Editing a minibinder against a Clostridiaceae spore coat protein

The target is a spore coat protein from Clostridiaceae bacterium.

Target sequence: MTKIGDKEIMYTLLNEHKVCASSLTNLILESSNQALRNDAAGILSRTFQHQKTIFDVMAQKGWYTVQQASPQDIYNARTETSKIQSSIGQM

Starting binder: SSALVELIELIINKVENGGSRKALSFADLPLDEEDLYRLIEHYENGPDEDGEAIEKFLKNFIERIKKIFGLDDDDDD

This is the structural model for those sequences.
């Protein structure tokens, strides 16, 4: 496997921390032993901190942005819809 | 149980020695070696239902590590 770019690596790490946090939560909720629950909660807390760090780095580099339709995306979608409606009307 | 411990140790060694991903090390993952061995201790010494929950978690984590580091691309598998 060839090397991947830093952006792809950070997306992978971000996703893995998210998946792991969900799995750790399930582990904690299924665990009866308090020492186990405490240990897993400590790992979960660190997972949150790592995920925040990764997220902040990606935001600072412009790699992670809120997915909003830009005015141009909205305009393009409207134009495509209008073309489809016009085609149907010509039938 | 002993098979699970051996599998985890094998995966740790492959990640640290394989170098499949240039910028990634075990320290970049959500759980490090200390976390894994701590969960293994609970697996080995705790009640059976806790052991089942831990095994499920660790197997899922191992499978995701294999994907991340390309360890499933080996012809030996």
């Amino acid at each position: 496997m060839t090397k991947i770019g830093d952006k792809e690596i950070m997306y992978t790490l971000l996703n893995e921390h998210k998946v792991c946090a969900s799995s750790l939560t399930n582990l904690i909720l299924e665990s009866s032993n308090q020492a186990l629950r405490n240990d897993a909660a400590g790992i979960l807390s660190r997972t949150f901190q790592h995920q925040k760090t990764i997220f902040d780095v990606m935001a600072q580099k412009g790699w992670y942005t809120v997915q909003q339709a830009s005015p141009q995306d909205i305009y393009n979608a409207r134009t495509e819809t209008s073309k489809i409606q016009s085609s149907i009307g010509q039938m | 149980s002993s098979a699970l411990v051996e599998l985890i140790e094998l995966i740790i060694n492959k990640v640290e020695n394989g170098g499949s991903r240039k910028a990634l090390s075990f320290a970049d993952l959500p759980l490090d070696e200390e976390d894994l061995y701590r969960l293994i201790e609970h697996y080995e010494n705790g009640p059976d239902e806790d052991g089942e929950a831990i095994e499920k978690f660790l197997k899922n984590f191992i499978e995701r590590i294999k994907k991340i580091f390309g360890l499933d691309d080996d012809d030996d598998d």

All structures and binding outcomes here are computational predictions, and none comes from an assay.

1. The edit is A23G, in a binder loop where the alanine only grazes target I9. The variant is predicted to bind on par with the starting binder, which remains the working design. G23 has no lasting target contact, so the lost methyl group seems to contribute little.

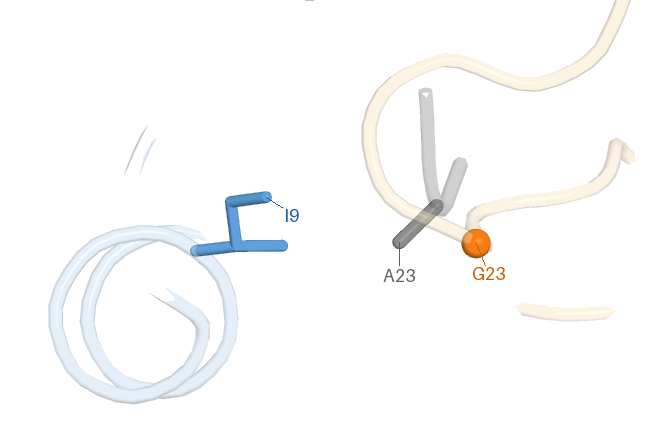
A23G is shown near target I9, with the old side chain gray, the new one orange and the target's residues blue. Here and below, any dashes link polar atoms that lie close in one sampled model; some don't hold up in repeat predictions, and the text doesn't count them.

2. This candidate combines R21L, L31H and A53L. In the binder's loops, R21 has no steady contact and L31 rests on target I43, while A53 in helix 3 meets target E30. The edits sharply lower predicted affinity and are dropped. The complex cannot be modelled with confidence, so the new contacts are unknown. A polar histidine beside target I43 or a crowded leucine at binder position 53 could be responsible, but neither is isolated.

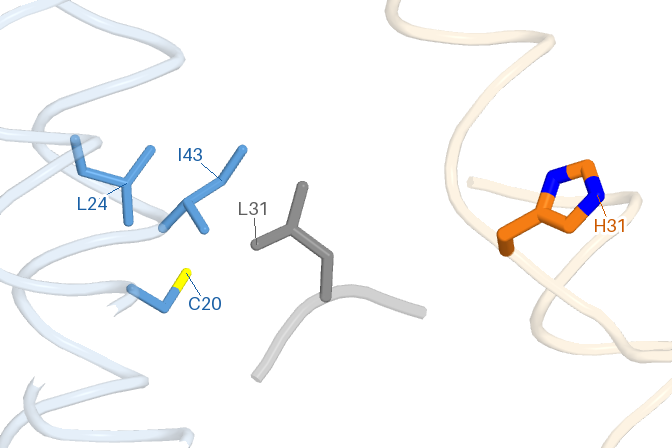
L31H is overlaid on the earlier design's pose, with target C20, L24 and I43.

3. K22N replaces a loop lysine that makes no steady contact with the target. Predicted affinity shows no real departure from the working design, and the edit is set aside. N22 also stays clear of the target, which fits the outcome.

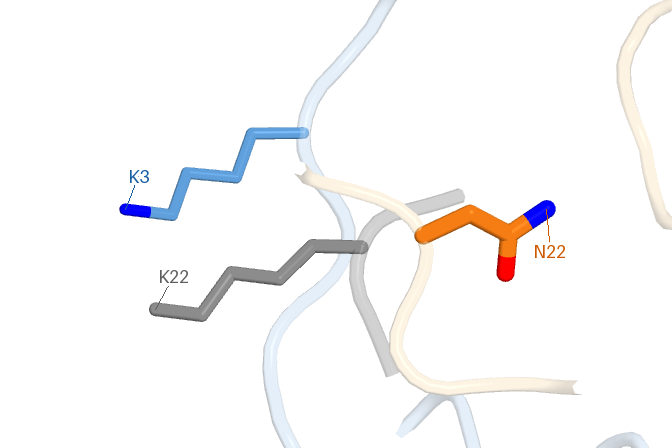
K22N is shown with target K3.

4. I54V shortens a helix 3 residue that lies against target L36. The binder's predicted affinity holds steady, and I54 stays. Valine still reaches target L36, and binder P30 adds contacts with target E16 and T47. A smaller branched hydrophobic side chain appears sufficient here.

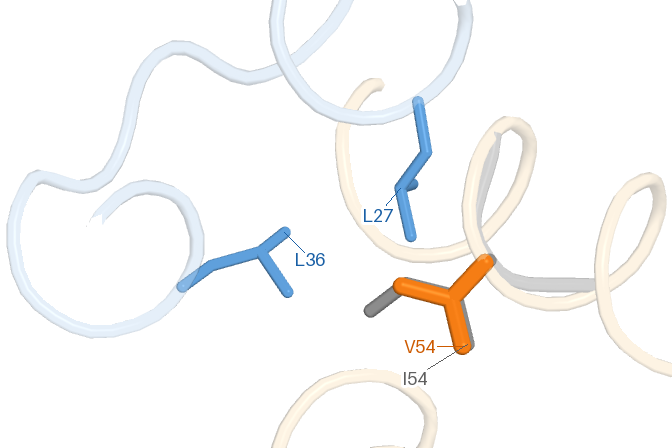
I54V is shown with target L27 and L36.

5. L31F puts an aromatic ring in place of the loop leucine on target I43. The predicted effect on binding is detrimental, so L31 stays. F31 touches both target I43 and C20, and binder P30 gains target T47. The added contacts do not explain the decline, though the rigid ring may fit this space less comfortably than leucine.

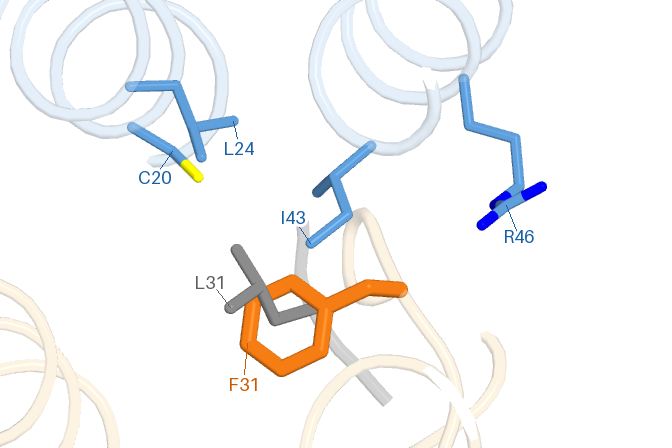
L31F is shown with target C20, L24, I43 and R46.

6. R38K changes a helix 2 arginine that lies against target D39 and forms a salt bridge with it. Modelled binding remains comparable, and R38 is retained. The lysine loses the bridge and sits near the like charge of target R46, which suggests that this bridge adds little.

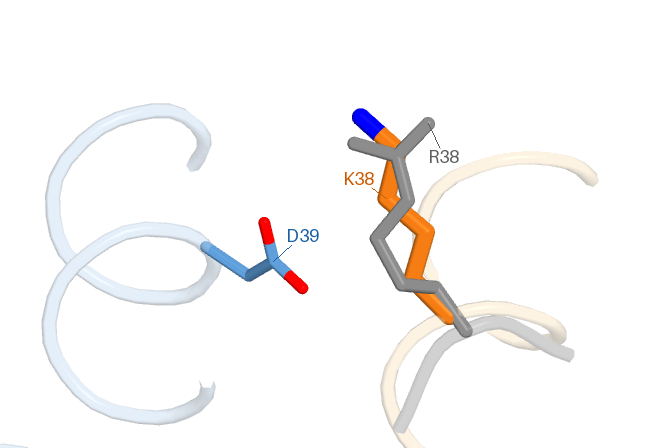
R38K is shown with target D39.

7. D50N, I54M and I68P all fall in helix 3. Binder D50 touches target S31, S32 and L36, and hydrogen-bonds to S32 and to the backbone of S32 and N33. Binder I54 meets target L36, and I68 meets target T12 and E16. The variant is expected to bind far more weakly than the working design and is discarded. N50 keeps target S31 but bonds to the backbone of target E30 instead. M54 spans target L27 and L36, P68 keeps only target T12, and binder L24 loses target I9. The lost hydrogen bonds and a helix-breaking proline are both plausible causes.

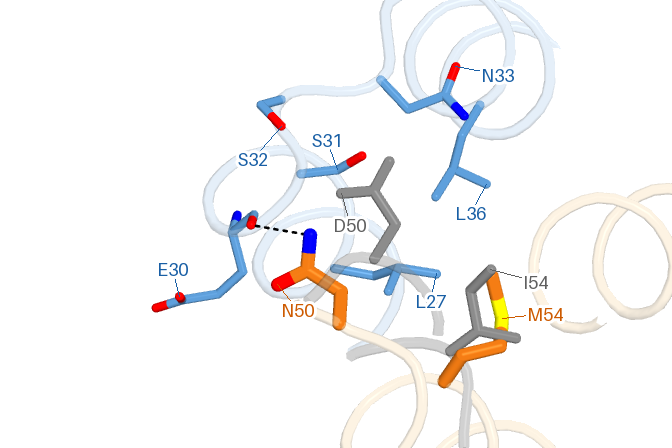
D50N and I54M are shown with target L27, E30, S31, S32, N33 and L36.

8. This candidate carries the loop edits A23G, G46N and P47Q. A23 brushes target I9, P47 brushes target S32, and G46 has no steady contact. Together the edits raise predicted affinity, and all three enter the working design. N46 lightly touches target N33, while G23 and Q47 have no lasting partners. Elsewhere, binder P30 gains target E16 and T47, and binder F61 gains target C20. The loops may let the binder settle differently. A23G alone is neutral in candidate 1, but no single edit can be credited.

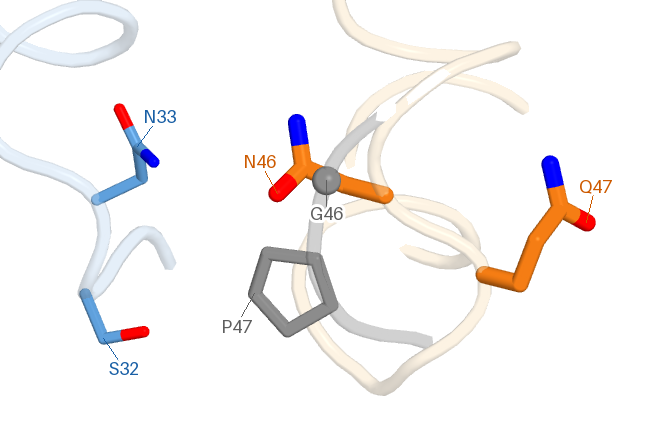
G46N and P47Q are shown with target S32 and N33.

9. The edits are D35K, A53V and F57Y. D35 in helix 2 touches target I43 and forms a salt bridge with target R46. In helix 3, A53 grazes target L27 and E30, and F57 covers target C20, S23, L24 and L27. Predicted affinity shows a large decline from the working design, which is kept. No reliable binding pose emerges. A lysine facing target R46 would turn attraction into repulsion, although the two bulkier side chains may also contribute.

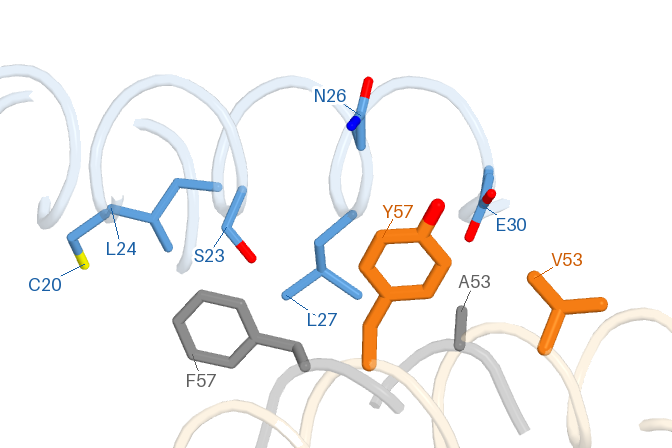
F57Y and A53V are overlaid on the earlier design's pose, with target C20, S23, L24, L27 and E30.

10. Y37E, F61Y and D76L come together. F61 in helix 3 rests on target C20, whereas Y37 in helix 2 and D76 in the tail have no steady contacts. The binder's predicted affinity rises, and this candidate becomes the working design. Y61 keeps target C20, and E37 and L76 stay off the interface. Binder R38 now lies near the like charge of target R46, and binder P30 loses target T47. These contacts do not account for the gain.

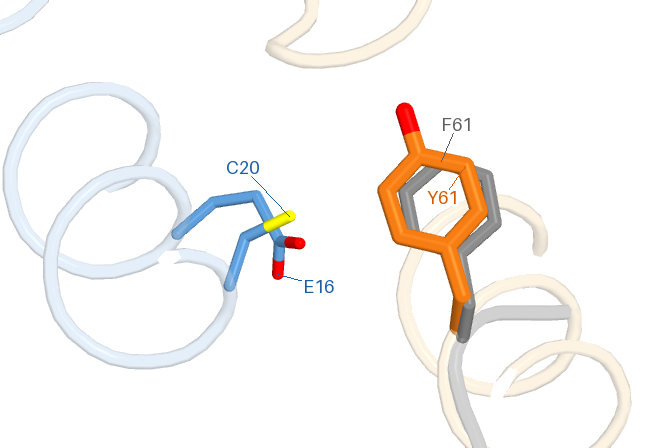
F61Y is shown with target E16 and C20.

11. F57E swaps the helix 3 ring covering target C20, S23, L24 and L27 for a charged side chain. The computed effect on binding is unfavorable, and F57 stays. E57 touches only target S23, to which it hydrogen-bonds, and a few contacts shift elsewhere. That bond probably cannot make up for leaving the target's leucines and cysteine without the ring's hydrophobic cover.

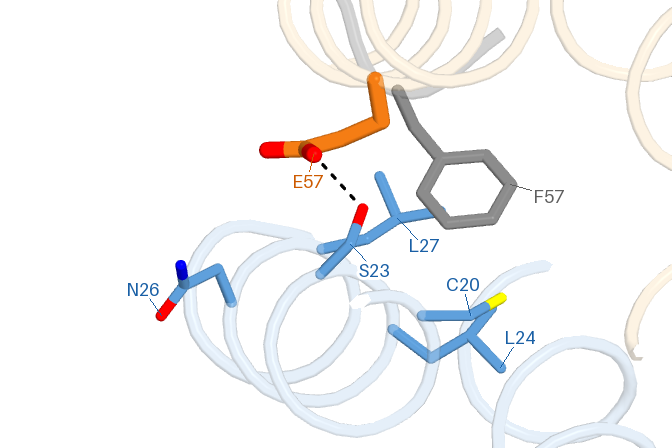
F57E is shown with target C20, S23, L24 and L27.

12. The edits are R38E, R64Y and I68F. R38 lies against target D39, near target R46. R64 in helix 3 touches target V19 and forms a salt bridge with target E16, and I68 meets target T12 and E16. Predicted binding deteriorates greatly, and the edits are dropped. E38 places a negative charge beside target D39, Y64 keeps the arginine's packing without its salt bridge, and F68 moves to target L13. Removing two positive charges that face acidic residues is a likely cost, though the edits are not separated.

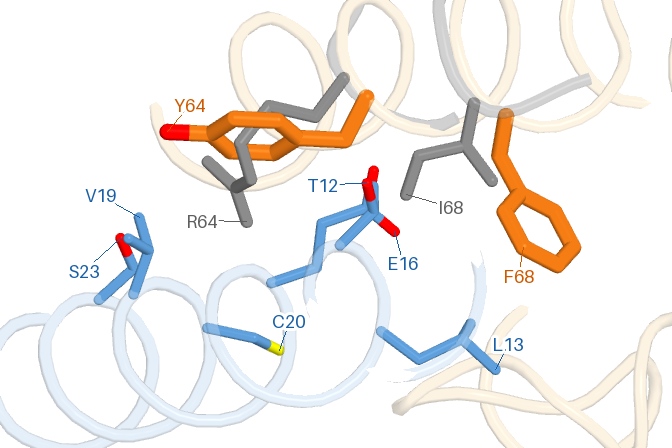
R64Y and I68F are shown with target T12, L13, E16 and V19.

13. This candidate combines D32S, L39I and I68E. Binder loop residue D32 has no steady contact, L39 in helix 2 rests on target I43, and I68 meets target T12 and E16. The variant is expected to bind about as well as the working design, which is unchanged. S32 remains free, I39 keeps target I43, and E68 keeps both partners despite sharing the charge of target E16. Binder R38 regains its salt bridge to target D39, while binder F57 loses target C20. These positions may be tolerant, or small effects may cancel.

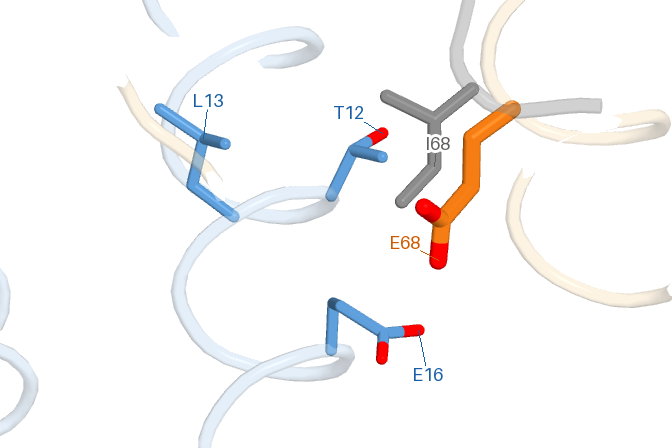
I68E is shown with target T12, L13 and E16.

14. The edits are H42L, D50S and Y61Q. H42 in helix 2 touches target A35, L36 and D39 and hydrogen-bonds to the last. D50 holds the target loop from S31 to N33, and Y61 rests on target C20. The edits lower predicted affinity by a wide margin and are not kept. L42 preserves the packing without the hydrogen bond, while S50 and Q61 only skim the target. A new salt bridge from binder D32 to target R46 evidently does not compensate. As in candidate 7, losing the D50 hydrogen bonds is one suspect among several.

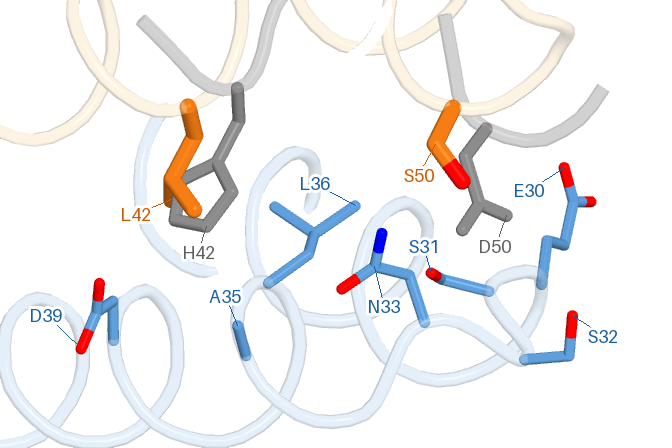
D50S and H42L are shown with target S31, S32, N33, A35, L36 and D39.

15. D28N, R38A and F57Y come together. Binder loop residue D28 touches target L13, R38 touches target D39, and F57 covers target C20, S23, L24 and L27. Computed affinity declines from that of the working design, which stands. N28 keeps target L13, and A38 loses contact. Y57 holds its other partners but loses target C20, as does binder Y61. The added hydroxyl may displace the ring, which would also fit candidate 9, but the other edits could share responsibility.

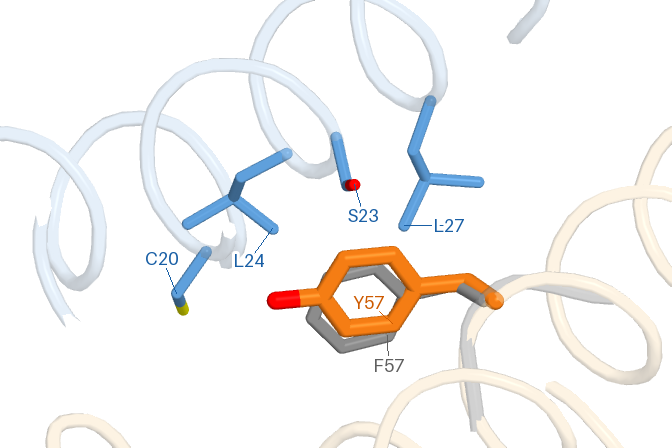
F57Y is shown with target C20, S23, L24 and L27.

16. The edits are L24Q, D35E and I68Q. Binder loop residue L24 lies on target I9 and L13, D35 touches target I43 and pairs with target R46, and I68 meets target T12 and E16. The binder's modelled affinity holds steady, and the edits are not adopted. Q24 keeps only target L13, and Q68 makes just glancing contacts. E35 preserves the salt bridge and packs against both target I43 and R46, suggesting that charge matters more than length at this position.

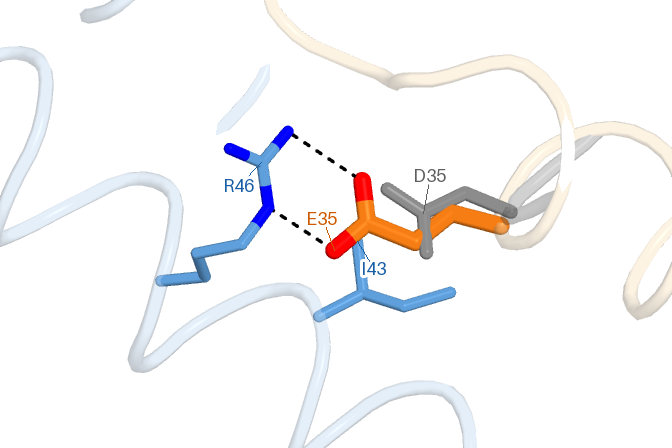
D35E is shown with target I43 and R46.

17. K22N is tried on the current working design, where the loop lysine still has no steady contact. The predicted effect on binding is favorable, and the edit is kept. N22 has no lasting contact either, and binder H42 stops packing against target D39 while keeping its hydrogen bond. The contacts do not explain the gain. Since the same edit is neutral in candidate 3, its effect may depend on intervening edits, perhaps the neighboring G23.

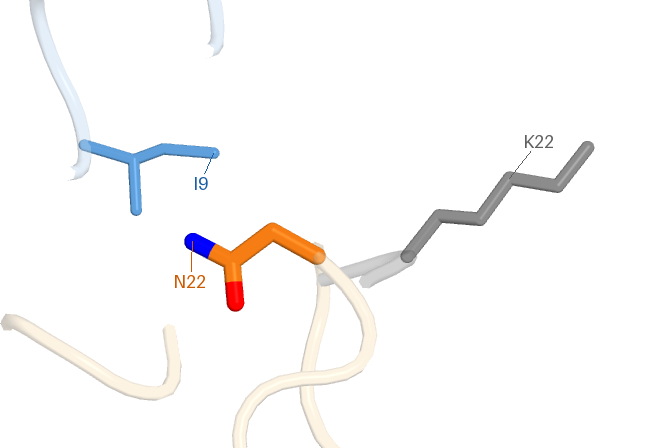
K22N is shown with target I9.

Candidate 17 is the best design overall. It carries K22N, A23G, Y37E, G46N, P47Q, F61Y and D76L, and it is predicted to bind far better than the starting binder, with a confidently modelled interface.

Final binder: SSALVELIELIINKVENGGSRNGLSFADLPLDEEDLERLIEHYENNQDEDGEAIEKFLKNYIERIKKIFGLDDDDLD

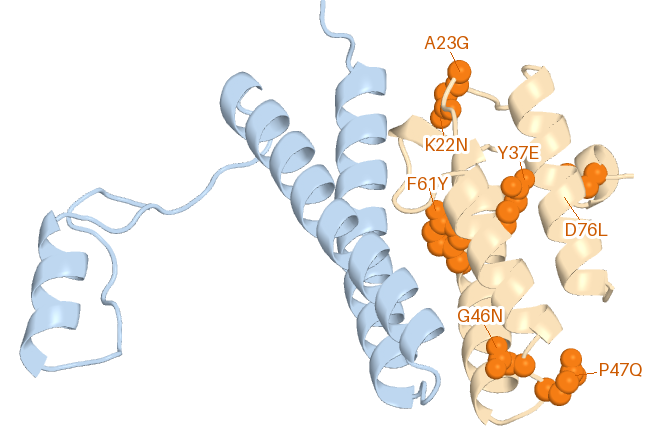
The whole final complex is shown with the target pale blue, the binder pale orange and the side chains that differ from the start as orange spheres.

For this target, the predictions favor a hydrophobic center with matched polar contacts around it. Phenylalanine at binder position 57 covers target C20, S23, L24 and L27, supported by an aromatic residue at 61. Aliphatic side chains at binder positions 31 and 39 meet target I43, and isoleucine or valine at 54 meets target L36.

Around that center, the favored designs keep binder D50 bonded to the target loop at S32 and N33, and binder H42 bonded to target D39. They also keep an acidic residue at binder position 35 opposite target R46, and binder R64 opposite target E16. These polar preferences are inferred from combined edits and are less certain. Binder position 38 accepts lysine, and positions 24 and 68 accept polar residues in the combinations tried. The predicted gains come from edits mostly outside the main contacts, often in loops, that leave this framework intact.

The predictions disfavor glutamate at binder position 57 and phenylalanine at 31, each tested alone. More tentatively, they argue against tyrosine at 57, histidine at 31, larger residues at 53, reversed charges at 35 or 38, proline or phenylalanine at 68, and giving up the polar bonds at 42, 50 or 64.